User: The target is ketosteroid isomerase from Streptomyces.

Target sequence: MAAVREAFQRWEAGGSFYDILSDDAVWTITGTSPIAGTYTGRQQFLDEVIDPLSDRLSVFVKPTVRGLWVDGDTVFAEWDGHGVAKDGHPYDMTYSWILHMKDGRVTRAVAFLDDNVVTDLWERVPAGR

Starting minibinder: MSERERLLEELERVLAFQKVGKEEVIALFRSGKMSIEILRPFLAFMRRLARKREEYRRRRRRR

Predicted starting complex, target first:
Amino acid sequence: MAAVREAFQRWEAGGSFYDILSDDAVWTITGTSPIAGTYTGRQQFLDEVIDPLSDRLSVFVKPTVRGLWVDGDTVFAEWDGHGVAKDGHPYDMTYSWILHMKDGRVTRAVAFLDDNVVTDLWERVPAGR
Amino acid sequence: MSERERLLEELERVLAFQKVGKEEVIALFRSGKMSIEILRPFLAFMRRLARKREEYRRRRRRR
């Protein structure tokens, strides 16, 4: 839990959460949005999820943690993300993350989110425009 | 029916329409190592998410 709380605190202060991922971390994003899928490795996740999302934003996501729970090596994080899209509309999202920890790093993650928020953003703000 | 059994049944219902990760998530919670301490708040999150999705759909139908 301490590692995850510290990573959210660094993110709130302008740093990166995703430094806590192991190199070979596997991240599954559930649901039906354009980013739903399974991503193998920190770099694939950054390239295929985080960078495309950030490319559509003029103000990057700032997290607000609603709660953290621990059960063994599993951390459950409930948090909200707030940013501004390049078209000026707010990006307001809610997340549930199930994180599996080993040696202070995330090795496996499953994310739930409001799919419609992502789908709507992709429709309004195309990639690289 | 125990609270755990009731919550596991709800888990399967809320995940029924997920295209990605459904079986893996169900296995995660059925492992026997997962406490009710995580299942309860997870399901509360999923109920809140379902309400937000319904509100979104109603707004789209009006437009």
């Amino acid at each position: 839990m301490a590692a995850v709380r510290e990573a959210f605190q660094r993110w709130e202060a302008g740093g990166s959460f995703y430094d806590i991922l192991s190199d070979d971390a596997v991240w599954t994003i559930t649901g039906t949005s354009p980013i739903a899928g399974t991503y193998t490795g920190r770099q694939q996740f950054l390239d295929e999820v985080i960078d495309p999302l950030s490319d559509r934003l003029s103000v990057f996501v700032k997290p607000t943690v609603r709660g953290l729970w621990v059960d063994g090596d599993t951390v459950f994080a409930e948090w909200d993300g707030h940013g501004v899209a390049k078209d000026g509309h707010p990006y307001d999202m809610t997340y549930s993350w199930i994180l599996h920890m080993k040696d202070g790093r995330v090795t496996r993650a499953v994310a739930f989110l409001d799919d419609n928020v992502v789908t709507d953003l992709w429709e309004r703000v195309p990639a690289g425009r | 029916m125990s609270e755990r059994e009731r919550l596991l049944e709800e888990l399967e219902r809320v995940l029924a329409f997920q295209k990605v990760g459904k079986e893996e998530v169900i296995a995660l919670f059925r492992s026997g190592k997962m406490s009710i301490e995580i299942l309860r708040p997870f399901l509360a999150f999923m109920r809140r998410l379902a309400r937000k999705r319904e509100e979104y759909r109603r707004r789209r139908r009006r437009r």

All structures and binding effects here are predicted by computation, not measured.

The first round is I38V. The binder's Ile38 rests against the target's Trp69, Asp71 and Phe76. What happens?

Model: Predicted binding is essentially unchanged, so the starting design remains the template. The shorter valine loses Asp71 but keeps both aromatic partners, which apparently suffices.

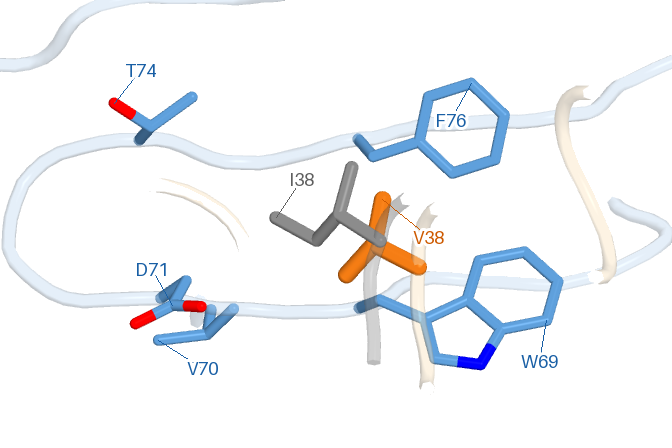
I38V near target Trp69, Asp71 and Phe76, with the old side chain gray, the new one orange and target residues blue. The close-ups each come from a single predicted structure, whose polar contacts are dashed; a bond that most other predictions lack is treated as absent in the text.

User: What about P41L? The binder's Pro41, in helix 3, touches target Trp69 and Phe76.

Model: The calculation favors it, and it enters the template. Leu41 contacts only Trp69, so the benefit may come from replacing proline with a residue better suited to a helix.

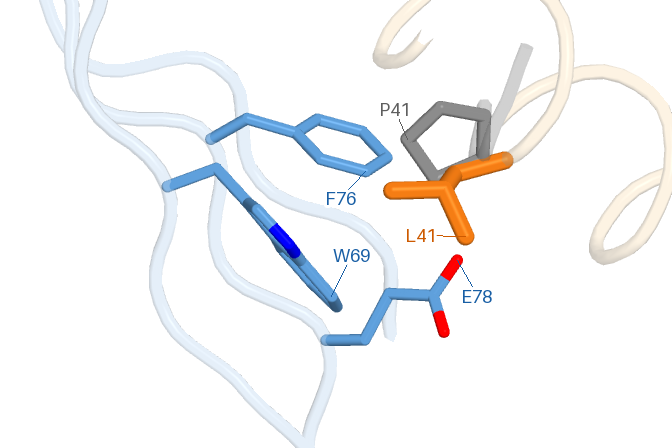
P41L beside target Trp69 and Phe76.

User: And I38K, at the isoleucine touching target Trp69, Asp71 and Phe76?

Model: Predicted binding is weaker, so Ile38 stays. Lysine retains only Trp69 and forms no salt bridge with Asp71. A positive charge probably fits poorly beside Phe76.

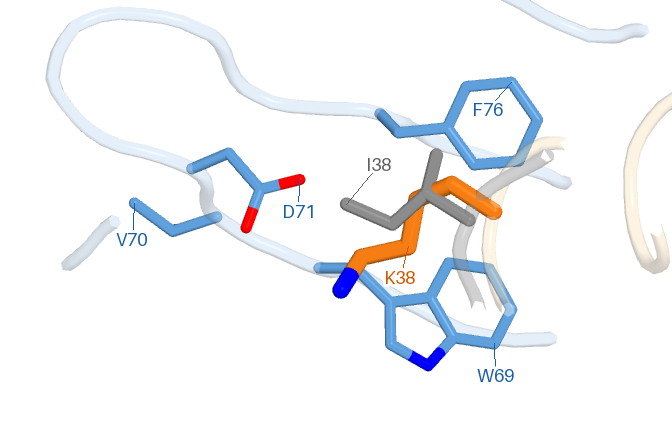
I38K with target Trp69, Asp71 and Phe76.

User: Next is V25T+F42V+R48G+K52A. Val25 touches target Ile98 and Phe112, Phe42 meets Phe76 and Phe112, Arg48 lies near the target's like-charged Arg66, and Lys52 touches Thr94.

Model: The modelled interface deteriorates sharply, and the template stands. Thr25 keeps only Phe112, Val42 only Phe76, and Gly48 and Ala52 have no lasting partners. Lost packing and a helix-loosening glycine could both matter, but no mutation is isolated.

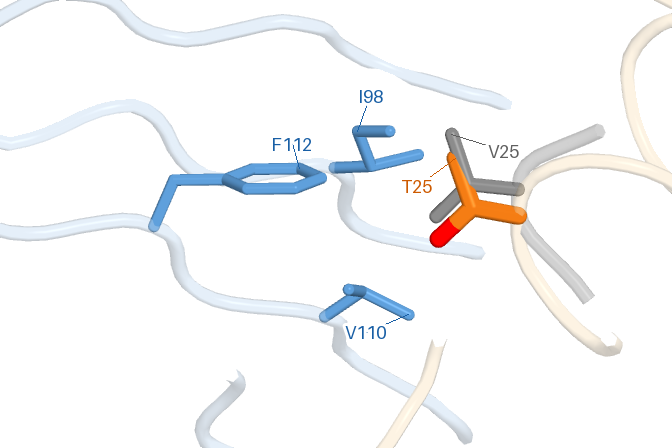
V25T near target Ile98 and Phe112.

User: How does V20A fare? This binder loop valine touches target Gly37.

Model: It makes little predicted difference and is not kept. Alanine only grazes target Thr28, Thr30 and Thr38, suggesting that the valine side chain contributes little here.

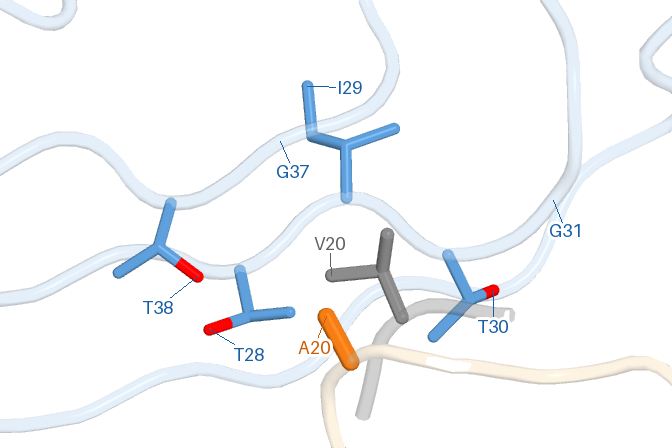
V20A among target Thr28, Thr30, Gly37 and Thr38.

User: What of R60T? Binder Arg60 forms a salt bridge with target Glu123.

Model: The prediction hardly moves, and Arg60 stays. Threonine makes no consistent contact, so this peripheral bridge seems dispensable.

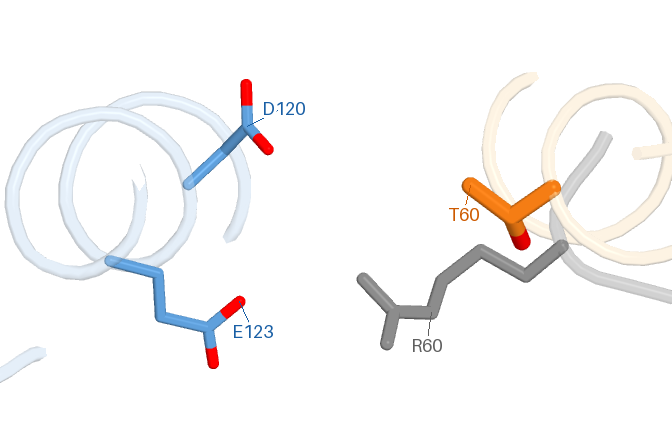
R60T near target Asp120 and Glu123.

User: Consider E24W+V25E+S35N. Glu24 pairs with target Arg108, Val25 touches Ile98 and Phe112, and Ser35's backbone hydrogen-bonds to Asp71.

Model: This is a poorer predicted binder and is dropped. Trp24 lies against target Arg108 and Val110, Glu25 meets Val110 and Phe112, and Asn35 preserves the backbone bond. Losing a salt bridge while placing charge against nonpolar residues may explain it.

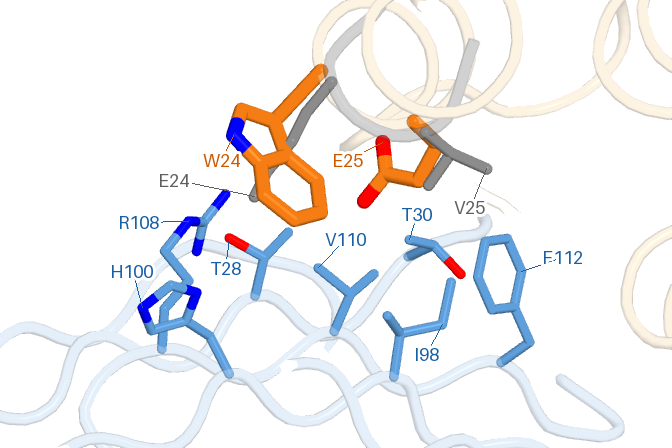
E24W+V25E around target Arg108, Val110 and Phe112.

User: And L28P? The binder's Leu28, in helix 2, contacts target Ile98 and His100.

Model: The calculation disfavors it, so leucine remains. Proline loses both contacts and probably distorts the helix.

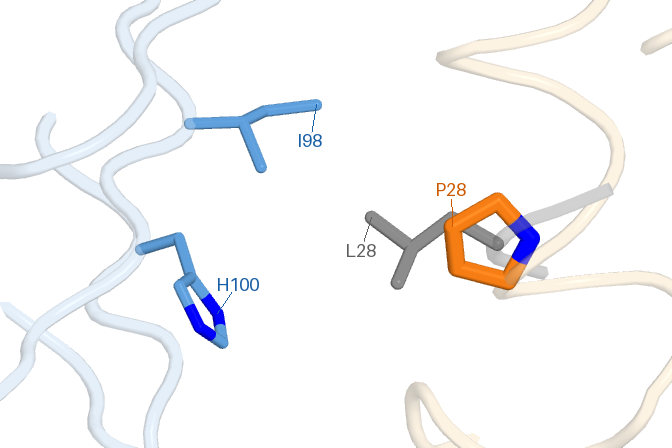
L28P beside target Ile98 and His100.

User: Now K19E+F42V+M46N. Lys19 has no regular partner, Phe42 touches target Phe76 and Phe112, and Met46 touches Phe112.

Model: The modelled interface improves, and all three join the template. Glu19 touches target Thr32, and both it and binder Val20 form backbone hydrogen bonds with Gly31. Val42 reaches Phe76, Ile98 and Phe112, while Asn46 keeps Phe112. A better-anchored loop is a plausible cause, though the mutations' effects cannot be separated.

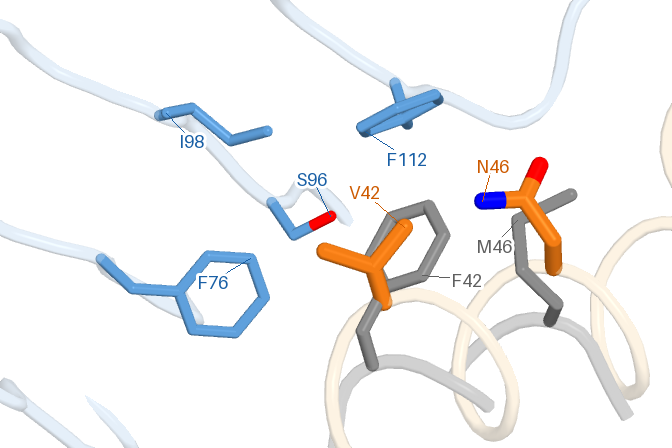
F42V+M46N against target Phe76, Ile98 and Phe112.

User: What about F29Y+R48N+L49R+Y56N? Phe29 touches target Ile98, Arg48 now pairs with Glu78, Leu49 meets Leu113 and Asp114, and Tyr56 meets Asn116 and Asp120.

Model: Predicted binding is much weaker, so none is kept. Tyr29 and Asn48 lose their partners, and Asn56 retains only Asn116. Arg49 touches target Phe112, hydrogen-bonds to Thr30 and Leu113, and forms a salt bridge with Asp115. Those gains apparently cannot offset the combined losses.

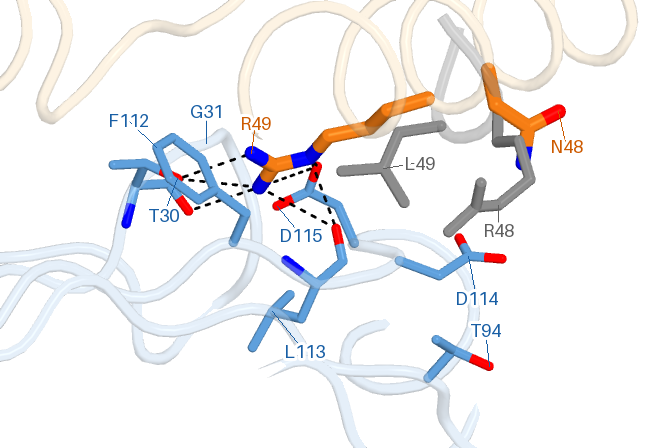
L49R+R48N near target Thr30, Phe112, Leu113 and Asp115.

User: Next comes E19L+L28F+E37Q+N46L. Glu19 engages target Gly31 and Thr32, Leu28 touches Ile98, Glu37 brushes Trp69, and Asn46 touches Phe112.

Model: The set is predicted to weaken binding and is discarded. Leu19 keeps Thr32 but loses the backbone bond to Gly31, which may be the cost. Phe28 adds target His100, Gln37 and Leu46 keep the same partners, and binder Val25 loses Phe112.

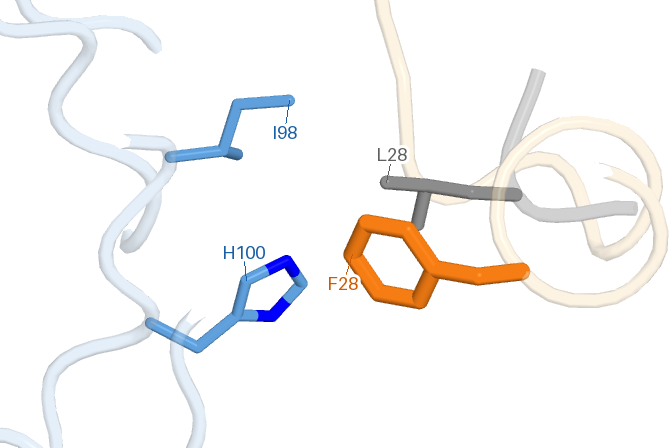
L28F with target Ile98 and His100.

User: And L41P+N46A+K52R? Leu41 now touches target Trp69 and Phe76, Asn46 touches Phe112, and Lys52 touches Asp114.

Model: This is a far poorer predicted binder, leaving the template as it is. Pro41 keeps both aromatic partners, Ala46 loses Phe112, and Arg52 touches target Thr94 and forms a salt bridge with Asp114. Restoring proline probably contributes, given the earlier P41L result.

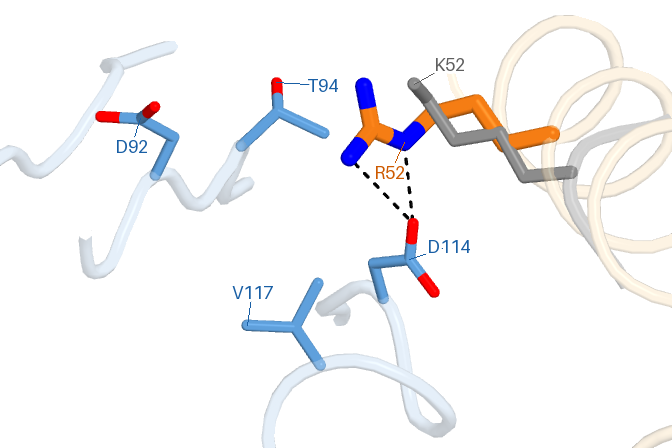
K52R near target Thr94 and Asp114.

User: What does L28Y do, replacing the leucine that touches target Ile98?

Model: Predicted binding weakens, and Leu28 is retained. Tyrosine hydrogen-bonds to target Thr74 but gives up Ile98, seemingly a poor exchange in these surroundings.

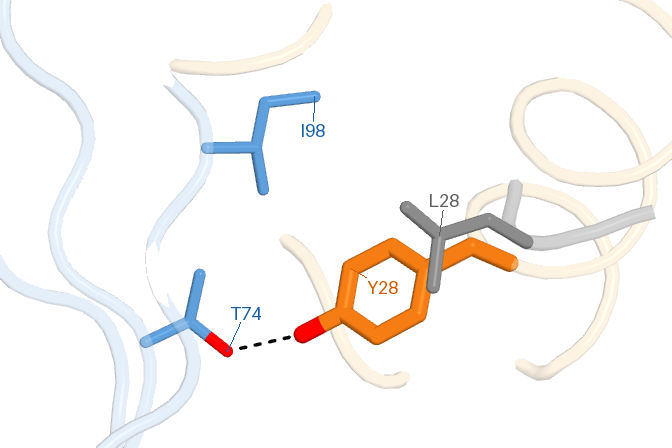
L28Y with target Thr74 and Ile98.

User: How about M34R+I38N+V42I? Met34 touches target Thr74, Ile38 touches Phe76, and Val42 meets Phe76, Ile98 and Phe112.

Model: The calculation shows no clear preference, so the template holds. Arg34 pairs with target Asp73 and hydrogen-bonds to Thr74, Asn38 bonds to Asp71 while keeping Phe76, and Ile42 retains all three partners. These gains may be cancelled by binder Val20 losing its bond to Gly31.

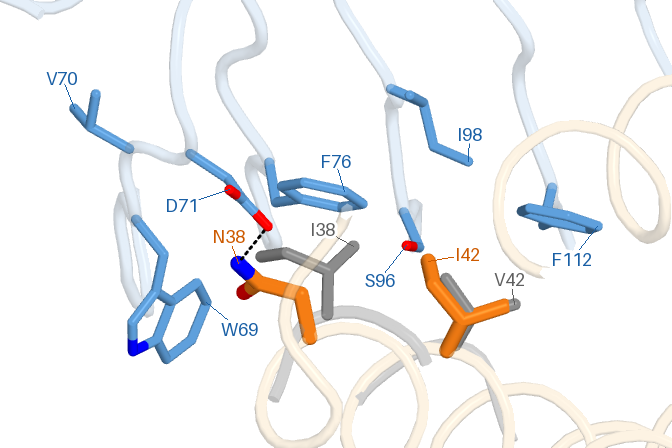
V42I+I38N around target Asp71, Phe76, Ile98 and Phe112.

User: And F17Y? The binder's Phe17 only skims target Thr32.

Model: It is predicted to strengthen binding and becomes part of the template. Tyr17 settles against Thr32, while binder Gln18 shifts its hydrogen bond from target Gly31 to Thr30. The added hydroxyl may help seat the loop against this polar surface.

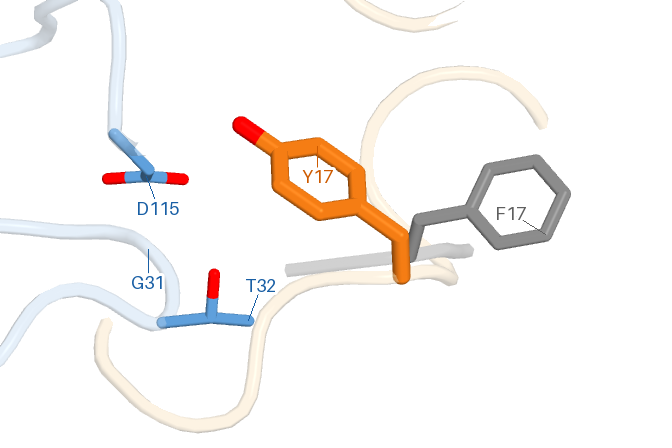
F17Y beside target Gly31 and Thr32.

User: What of V25T+L28Y+M34A+I38L? Val25 touches target Phe112, Leu28 and Met34 both touch Ile98, and Ile38 meets Asp71 and Phe76.

Model: Predicted binding is stronger, and all four carry forward. Thr25 and Leu38 keep the same partners, Tyr28 bonds to target Thr74 and touches His100, and Ala34 barely reaches Asp71. Binder Ser35 gains another hydrogen bond to Asp71. Since L28Y alone is disfavored on an earlier template, context seems important: shrinking Met34 might make room for the ring.

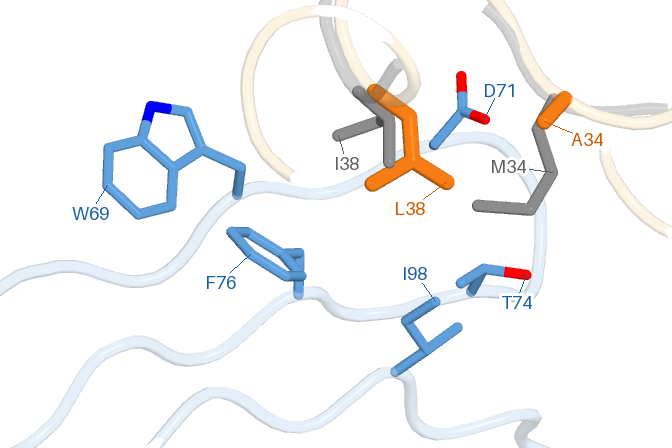
I38L+M34A near target Asp71, Phe76 and Ile98.

User: And Q18E? The binder's Gln18 hydrogen-bonds to target Thr30 and touches Gly31.

Model: The modelled interface deteriorates, so Gln18 stays. Glu18 bonds to Gly31's backbone but sits near target Asp115, where repulsion is likely. Binder Glu19 also loses its backbone bond to Gly31.

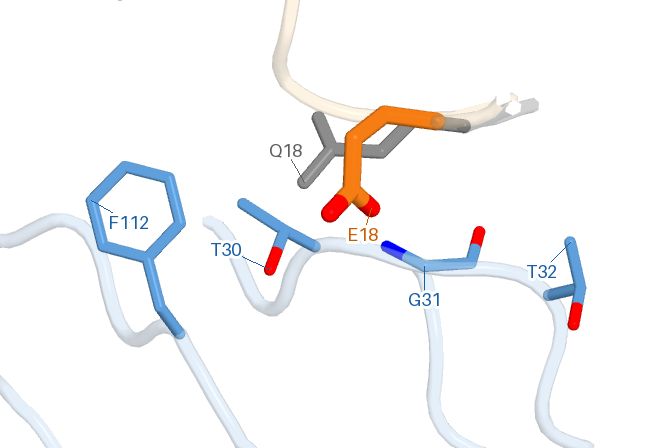
Q18E near target Thr30, Gly31 and Thr32.

User: Which design is best overall, and what does this target want?

Model: The best is the template carrying F17Y+K19E+V25T+L28Y+M34A+I38L+P41L+F42V+M46N, a far better predicted binder than the start, with a confidently modelled interface.

Final sequence: MSERERLLEELERVLAYQEVGKEETIAYFRSGKASIELLRLVLAFNRRLARKREEYRRRRRRR

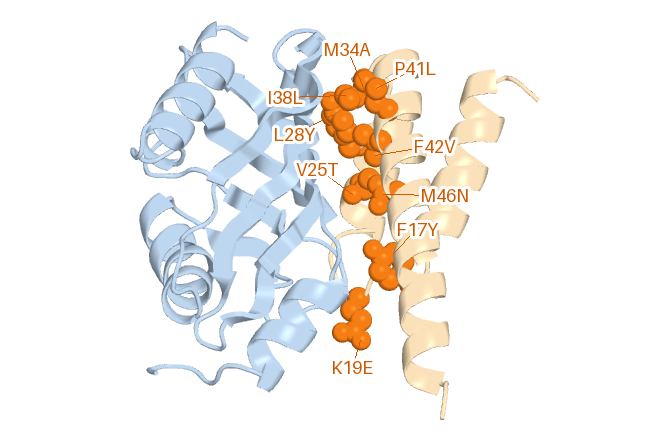
The final complex, with the target pale blue, the binder pale orange and side chains that differ from the start as orange spheres.

The predictions favor a largely nonpolar face on the target's strands. Binder Leu38, Leu41, Val42, Phe45 and Leu49 cover the stretch from target Trp69 and Phe76 to Phe112 and Leu113, while binder Phe29 covers Ile98. Aliphatic side chains suit positions 38, 41 and 42, though Asn38 is tolerated in one combination. Phe45 is never varied, so its importance is inferred from contacts alone.

Around that core, they favor polar anchors. The binder's loop from Tyr17 to Val20 holds target Thr30, Gly31 and Thr32, with tyrosine preferred at 17, neutral glutamine at 18, and backbone bonds from 19 and 20. Binder Glu24 and Arg48 pair with target Arg108 and Glu78, and binder Ser35 bonds to Asp71. Tyr28 is favored only alongside neighboring mutations.

The calculations argue against proline at binder positions 28 and 41, lysine at 38 and glutamate at 18. Combinations that remove Glu24 or Arg48 are also disfavored, and new salt bridges elsewhere do not guarantee stronger predicted binding.